A surface made largely of glycine, alanine and greasy side chains gives a binder little to recognize. Charges and polar side chains are scarce, so a partner must find a way to fit against shallow, mostly nonpolar features. That was the problem posed by this site on outer membrane protein X from Enterobacteriaceae, formed mainly by β-strands with a helical segment and some loops alongside.

The target sequence: MHKFNLAAAFLFFGAFTMPVFASNSMSINYAAGKESGAEKMHGMNVIFKHDMGNFALVASGTYIQNTSGSGNSYLKNKYASIMPGLAINITQDINFYGLAGISCGSKMKPDQSHEIYGAAFGTGLFYNLTNNIQLNTGYELGLVDNKEIDTFIIGIGYLF

The starting design, a 76-residue minibinder that met the target with two helices: SKRTIKVILLSMEFLKIMIKMLKAPLKELEEEMEEEEEDEEEKEELEEKKKYIKAYIKVLKEMLEINEKMLIKALN

Computed backbone of the complex, before any changes:
Amino acid sequence: MHKFNLAAAFLFFGAFTMPVFASNSMSINYAAGKESGAEKMHGMNVIFKHDMGNFALVASGTYIQNTSGSGNSYLKNKYASIMPGLAINITQDINFYGLAGISCGSKMKPDQSHEIYGAAFGTGLFYNLTNNIQLNTGYELGLVDNKEIDTFIIGIGYLF
Amino acid sequence: SKRTIKVILLSMEFLKIMIKMLKAPLKELEEEMEEEEEDEEEKEELEEKKKYIKAYIKVLKEMLEINEKMLIKALN
């Protein structure tokens, strides 16, 4: 069990390092998420796309957080996910992608913290704005502690 | 909760669909390698693509196993 969280993540993202491929991309995205009835969470998402011609392999990592409370009492909420996926070509410039994987959440106070795992999935679009610039917009739904976190993702990627 | 179980099941189905979708491209790549082996550089590129698809299927299967364990835990 301990192996699949960390080792799988390193092997998965490591397999995307050092490829020489056209139409591959790396996107850095703003992520804004919300648990119902709670304060918004903010952070980032990174997506790698590995082109295979008729389709692409996709890997997504998300991290968002907030801190709420005042004075000497506060609560820090963290959410992270890792999701493999696939992208298909809608047009020469537009790809649709789907993702599914795992999420992890944590609630931290000054003297304690708890980690909770869940399922996650997402979907979105890539748009090739130029030969080197890709736009990305997407949506991710993750579970933490029987609660759903809806995350909006938008950003820019580099095509290489 | 019922909602949590449903989301886990959806994630599992999505992973199963992705694994199934990758079997056809893998088979086509294997057939292409058998038919035309004219250039060592092209042969190595095809072999590398095959390795990436196989590794990716393995990652998807591991993710599916993790979700299966989460489902069992949620049912208890």
């Amino acid at each position: 069990m301990h192996k699949f969280n960390l080792a799988a993540a390193f092997l998965f993202f490591g397999a995307f390092t050092m490829p020489v491929f056209a139409s591959n991309s790396m996107s850095i995205n703003y992520a804004a998420g919300k648990e119902s009835g709670a304060e918004k969470m903010h952070g980032m998402n990174v997506i790698f796309k590995h082109d295979m011609g008729n389709f692409a392999l996709v890997a997504s990592g998300t991290y968002i957080q907030n801190t709420s409370g005042s004075g000497n009492s506060y609560l820090k909420n963290k959410y992270a996910s890792i999701m493999p996926g696939l992208a298909i070509n809608i047009t020469q410039d537009i790809n649709f992608y789907g993702l599914a994987g795992i999420s992890c959440g944590s609630k931290m106070k000054p003297d304690q913290s708890h980690e909770i795992y869940g399922a996650a999935f997402g979907t979105g679009l890539f748009y090739n704005l130029t030969n080197n610039i890709q736009l990305n917009t997407g949506y991710e739904l993750g579970l933490v502690d029987n609660k759903e976190i809806d995350t909006f993702i938008i950003g820019i990627g580099y095509l290489f | 909760s019922k909602r949590t179980i449903k989301v886990i099941l959806l994630s599992m189905e999505f992973l199963k669909i992705m694994i199934k979708m990758l079997k056809a491209p893998l088979k086509e790549l294997e057939e292409e390698m058998e038919e035309e082996e004219e250039d060592e550089e092209e042969k190595e590129e095809l072999e590398e693509k095959k390795k990436y698809i196989k590794a990716y299927i393995k990652v998807l299967k591991e993710m599916l196993e993790i979700n299966e364990k989460m489902l069992i835990k949620a049912l208890n």

Each variant was made from the best design so far, called the reference, and compared with it. All the structures, and every gain, loss or tie described here, came from computation rather than measurement.

## K49R beside a target loop

K49R left predicted binding about where it was. Lys49, on the binder's second helix, had rested against the target's Met52. Arginine kept that contact and added a hydrogen bond to the Met52 backbone. Elsewhere, binder Met63 reached target Gly101, but contacts with the target's Phe12, Ala15 and Phe16 were lost. These changes may have offset one another, and the starting design remained the reference.

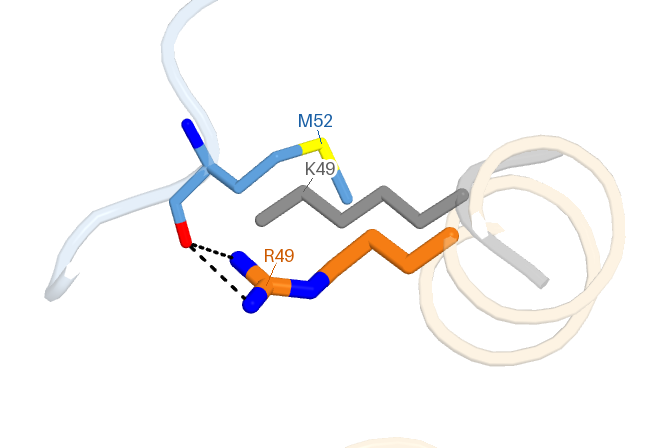
K49R beside target Met52, with the old side chain in gray, the new one in orange and target residues in blue. Throughout, dashed lines are the polar contacts of just the one model drawn; the text goes by what most predictions agree on, which may be fewer bonds.

## T4K on the first helix

With T4K, computed binding hardly moved. The binder's Thr4 had packed against target Leu143 and hydrogen-bonded to target Asn146. Lysine preserved only the packing, while binder Tyr52 found a hydrogen bond to the backbone of target Phe16. The bond to Asn146 seemed dispensable, but with no gain the substitution was dropped.

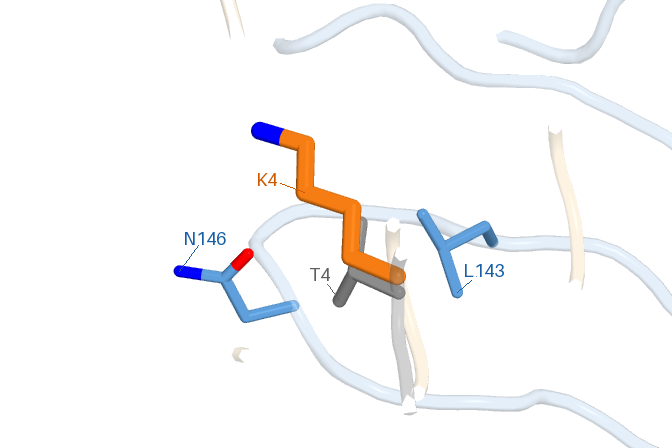
T4K with target Leu143 and Asn146.

## Y56L on the second helix

The Y56L variant was a poorer predicted binder. The binder's Tyr56 had lain among the target's Phe12, Phe16, Leu57, Pro84 and Gly85, making hydrogen bonds to the backbone of Val58 and Gly85. Leucine is shorter and has no hydroxyl, but the variant could not be placed reliably on the target, so its contacts could not be compared. Tyrosine stayed.

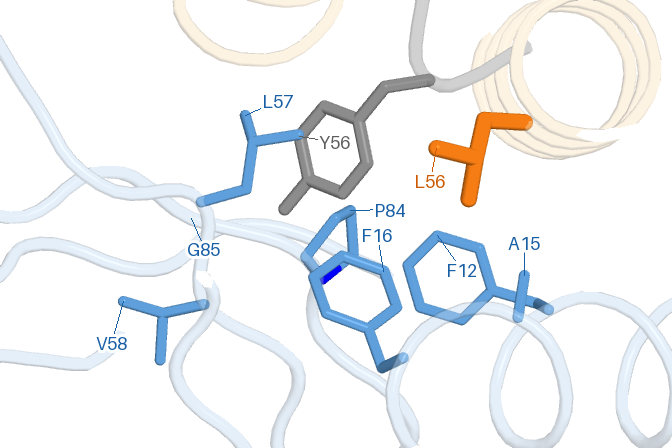
Y56L with target Phe12, Ala15, Phe16, Leu57, Val58, Pro84 and Gly85.

## K69H near the target's N-terminus

K69H made no appreciable difference to the modelled interface. Lys69, late in the binder's second helix, had touched the target's Met1, whereas histidine found no lasting partner. That contact apparently contributed little, and the reference was unchanged.

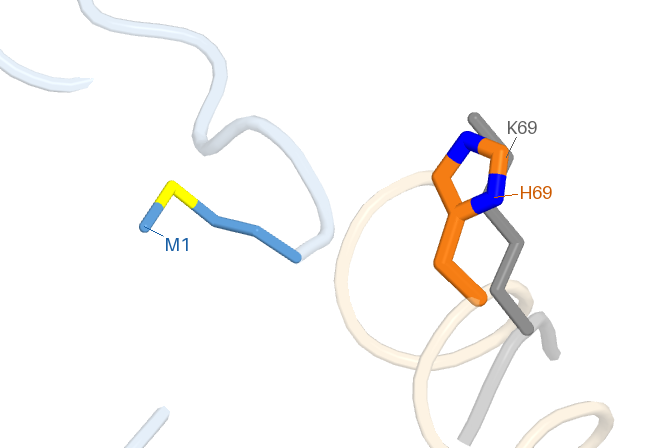
K69H near target Met1.

## S1F at the binder's tip

Computed binding went down with S1F. Ser1, in the loop that begins the binder, had only grazed target Asn146, and phenylalanine made no consistent target contact. Farther away, binder Ile66 lost its contact with target Phe4. An aromatic ring with nothing to cover offers little, though the contacts did not clearly explain the decline. The variant was set aside.

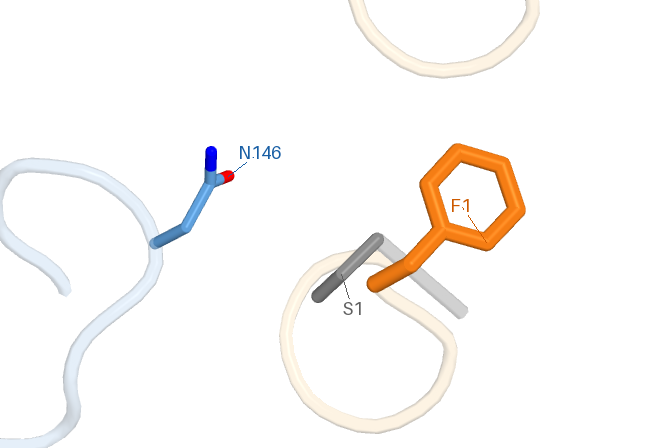
S1F near target Asn146.

## R3A opposite a glutamate

R3A was predicted to bind about as well as the reference. Arg3 on the binder's first helix had formed a salt bridge with target Glu148, which alanine scarcely reached. Meanwhile, binder Glu62 gained a contact with target Asn5. Exposed salt bridges compete with water and often contribute little, which may have been the case here. Arginine was retained.

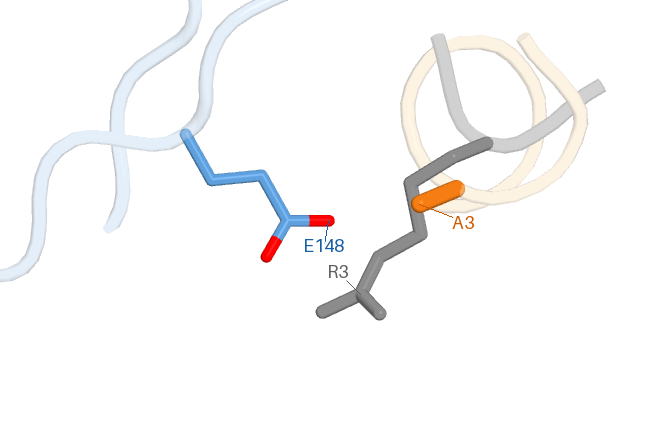
R3A opposite target Glu148.

## Y56E on the second helix

Y56E had essentially no effect on predicted binding. Of the binder tyrosine's target partners, glutamate kept only Leu57, and the backbone hydrogen bonds disappeared. Binder Val59 and Met63 picked up target Pro84 and Gly101, respectively, while binder Ile66 lost target Phe4. The neighbors may have compensated, but the contacts did not explain why a charged residue fared better than leucine in such nonpolar surroundings. The reference stood.

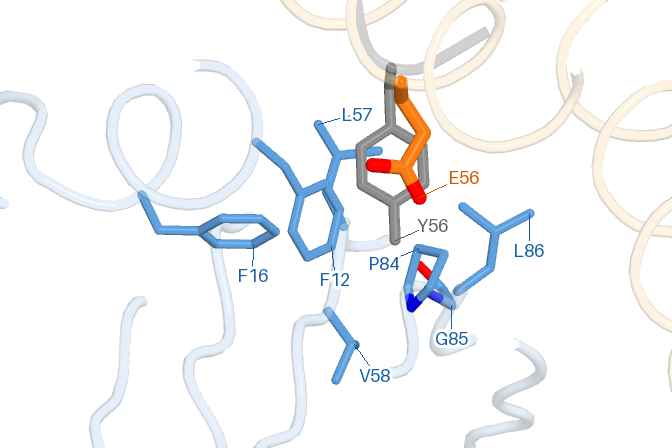
Y56E with target Phe12, Phe16, Leu57, Val58, Pro84, Gly85 and Leu86.

## Y56M on the second helix

The modelled interface deteriorated with Y56M. Methionine touched the target's Phe12 and Leu57 but gave up tyrosine's other packing and its hydrogen bonds. Binder Val59 also came away from target Phe12, and binder Ile66 from target Phe4. Unlike the glutamate variant, this one gained nothing elsewhere, which may account for the difference. It was not kept.

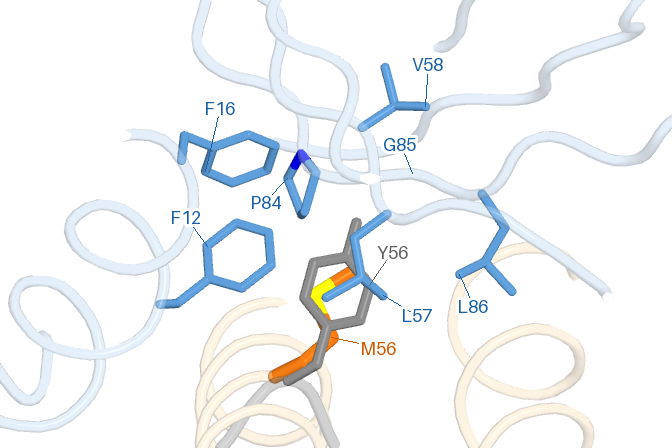
Y56M with target Phe12, Phe16, Leu57, Val58, Pro84, Gly85 and Leu86.

## M70F over the strands

M70F was predicted to boost binding. Met70, toward the end of the binder's second helix, had covered the target's Tyr117, Gly118 and Ala119. Phenylalanine held all of these and also reached target Ile102. Glycine and alanine leave a strand's surface low and open, which probably suited a broad, flat ring. On the first helix, Ile8 gained a contact with target Leu143 and Thr4 lost its hydrogen bond to target Asn146. This variant became the reference.

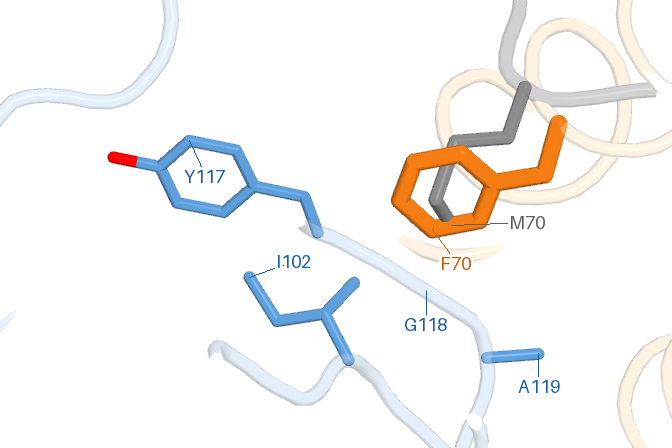
M70F with target Ile102, Tyr117, Gly118 and Ala119.

## K69R on the second helix

Predicted binding held steady with K69R. In the new reference, binder Lys69 no longer had a persistent target contact, and arginine made none either. As with histidine, the result suggested a position outside the working interface. Lysine remained.

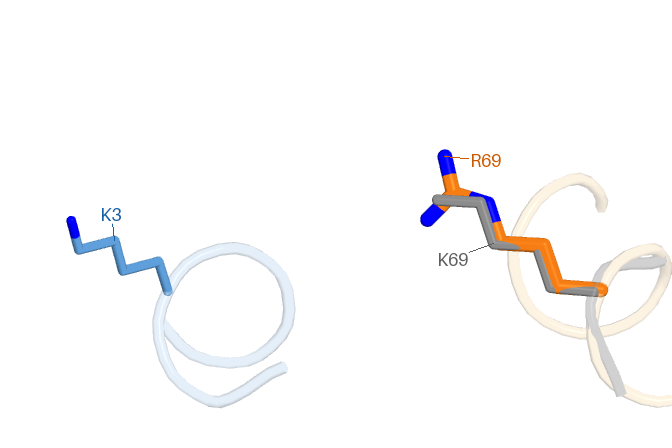
K69R near target Lys3.

## S11F within the first helix

The S11F variant was predicted to bind worse. In the reference, binder Ser11 hydrogen-bonded to the backbone of target Ala120. Phenylalanine traded that bond for packing against the target's Ala119, Ala120, Phe121, Leu141 and Leu143, and binder Phe14 gained target Leu99. However, the binder's Val7, Ile8 and Leu10 lost their respective contacts with target Leu141, Leu143 and Phe121. The ring seemed to have won its place at its neighbors' expense, and it was not carried forward.

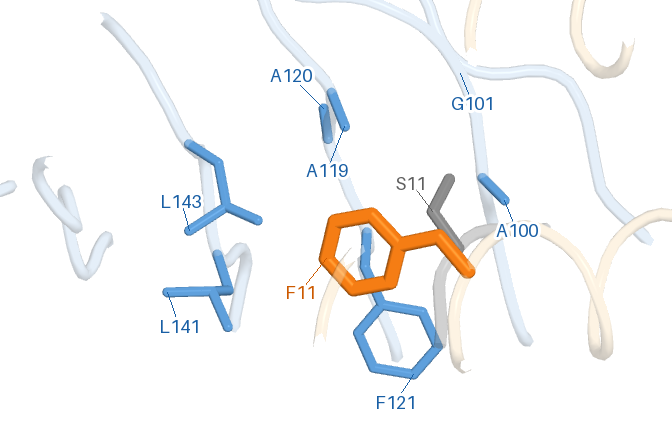
S11F with target Ala100, Gly101, Ala119, Ala120, Phe121, Leu141 and Leu143.

## L22F farther along the first helix

L22F was predicted to diminish binding. The binder's Leu22 had sat against target Phe55 and Leu86. Phenylalanine kept Phe55 but exchanged Leu86 for Leu57. Binder Phe14 gained target Leu99, while binder Ile8 lost target Leu143 and binder Ser11 lost its bond to the target's Ala120 backbone. Changes that far along the helix suggested that the larger side chain had shifted its seating. Leucine stayed.

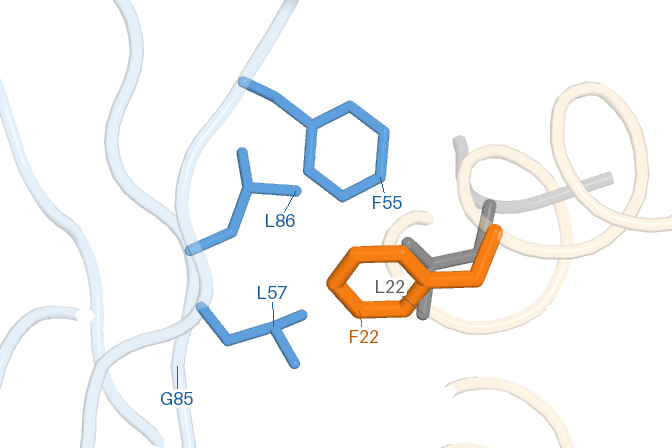
L22F with target Phe55, Leu57, Gly85 and Leu86.

## S11V within the first helix

The modelled interface improved with S11V. Valine gave up the binder serine's hydrogen bond to target Ala120 and packed against target Ala119. Binder Phe14 gained target Leu99, as it had with S11F, but this time the neighbors kept their contacts. Taken together, these variants suggested a small space that favored a compact nonpolar group over either a hydroxyl or a ring. The design carrying M70F/S11V became the reference.

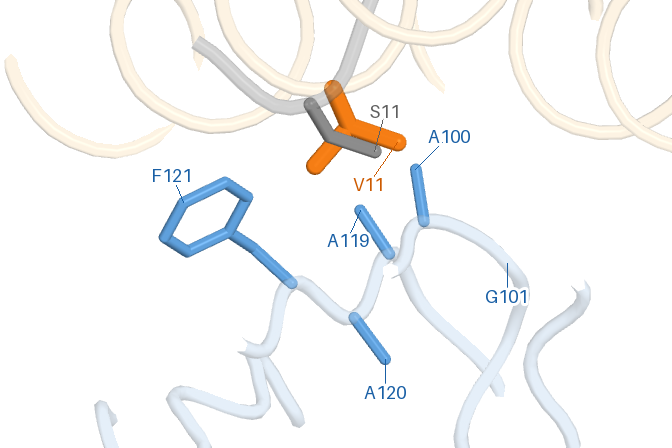
S11V with target Ala100, Gly101, Ala119, Ala120 and Phe121.

## M18L on the first helix

M18L was neither a better nor a poorer predicted binder. The binder's Met18 had lain across target Gly85 and Leu86, while the shorter leucine touched only Leu86. Nonpolar contact with that residue appeared sufficient. Methionine was left in place.

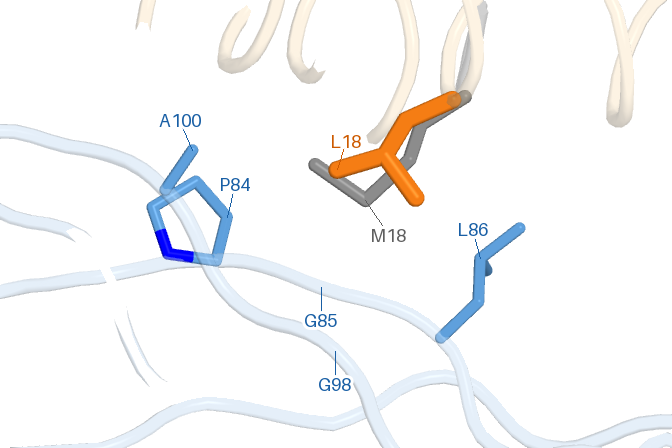
M18L with target Pro84, Gly85, Leu86, Gly98 and Ala100.

## Y56M alongside Val11 and Phe70

Computed binding went up when Y56M was made in the M70F/S11V design. Here binder Tyr56 had packed against the target's Phe16, Leu57 and Pro84, still hydrogen-bonding to the Val58 and Gly85 backbone. Methionine kept only Leu57 and Pro84.

The same substitution had lowered predicted binding in the starting design, where methionine missed Pro84 and other binder residues lost contacts. No such losses appeared elsewhere this time. The intervening substitutions may have seated the helices in a way that suited a flexible side chain, although the contacts alone did not explain its advantage over tyrosine. Met56 joined the reference.

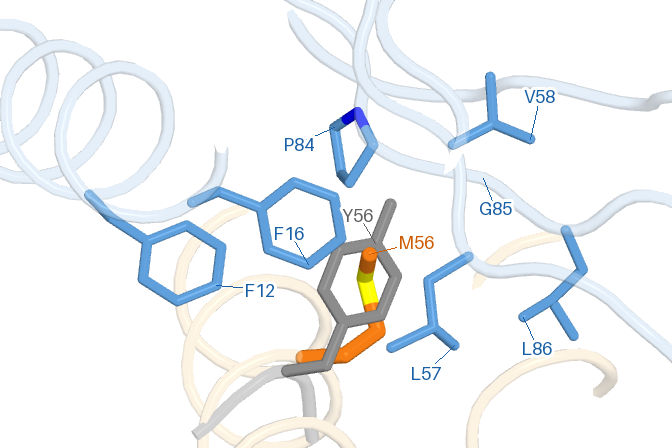
Y56M in the M70F/S11V design, with target Phe12, Phe16, Leu57, Val58, Pro84, Gly85 and Leu86.

## T4K alongside Val11, Met56 and Phe70

T4K left the modelled interface roughly as good as before. By now binder Thr4 only brushed target Leu143 and Asn146. Lysine packed against both and hydrogen-bonded to Asn146, and binder Ile8 regained target Leu143. Earlier, losing a bond to Asn146 had carried no predicted cost, and here adding one brought no predicted benefit. Threonine stayed.

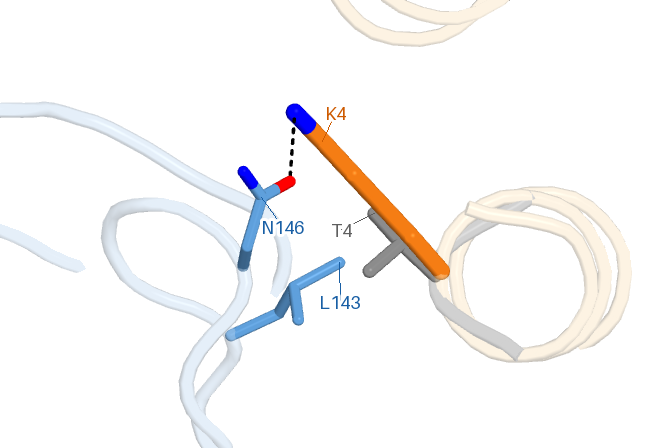
T4K in the M70F/S11V/Y56M design, with target Leu143 and Asn146.

## The resulting design

The best design overall carried S11V/Y56M/M70F. It was a far better predicted binder than the starting design, and its interface was modelled with confidence.

Its sequence: SKRTIKVILLVMEFLKIMIKMLKAPLKELEEEMEEEEEDEEEKEELEEKKKYIKAMIKVLKEMLEINEKFLIKALN

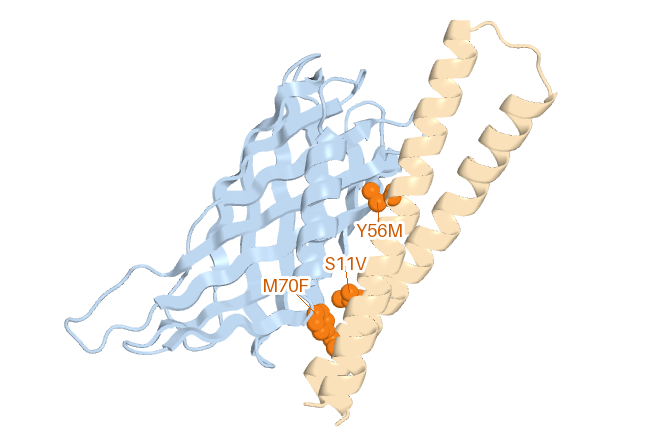
The whole final complex, with the target in pale blue, the binder in pale orange and the side chains that differ from the start as orange spheres.

## What this target wants

The predictions favored a mostly nonpolar interface, with each side chain sized to its space. On the binder's first helix, Val7 met the target's Leu141 and Leu143, Phe14 and Leu15 covered the area around Ala100, and Met18, Met21 and Leu22 gathered at Leu86. On the second, Met56, Val59, Leu60 and Met63 surrounded target Pro84, and Asn67 hydrogen-bonded to the target's Gly101 backbone. Many of these positions were never varied, so their roles rested on modelled contacts alone.

Among the binder positions tested, the predictions favored a flat aromatic ring at 70, a small hydrophobic residue at 11 and leucine over phenylalanine at 22, with either methionine or leucine at 18. Position 56 depended on context: methionine beat tyrosine only once Val11 and Phe70 were present, so a substitution can be worth retesting after the interface changes.

The predictions argued against phenylalanine at binder positions 1, 11 and 22, and against leucine at 56 in the starting design. Changes to the polar residues at 3, 4, 49 and 69 made little computed difference, even when they added a hydrogen bond. What the models favored was close nonpolar packing over the target's strands that left neighboring contacts intact.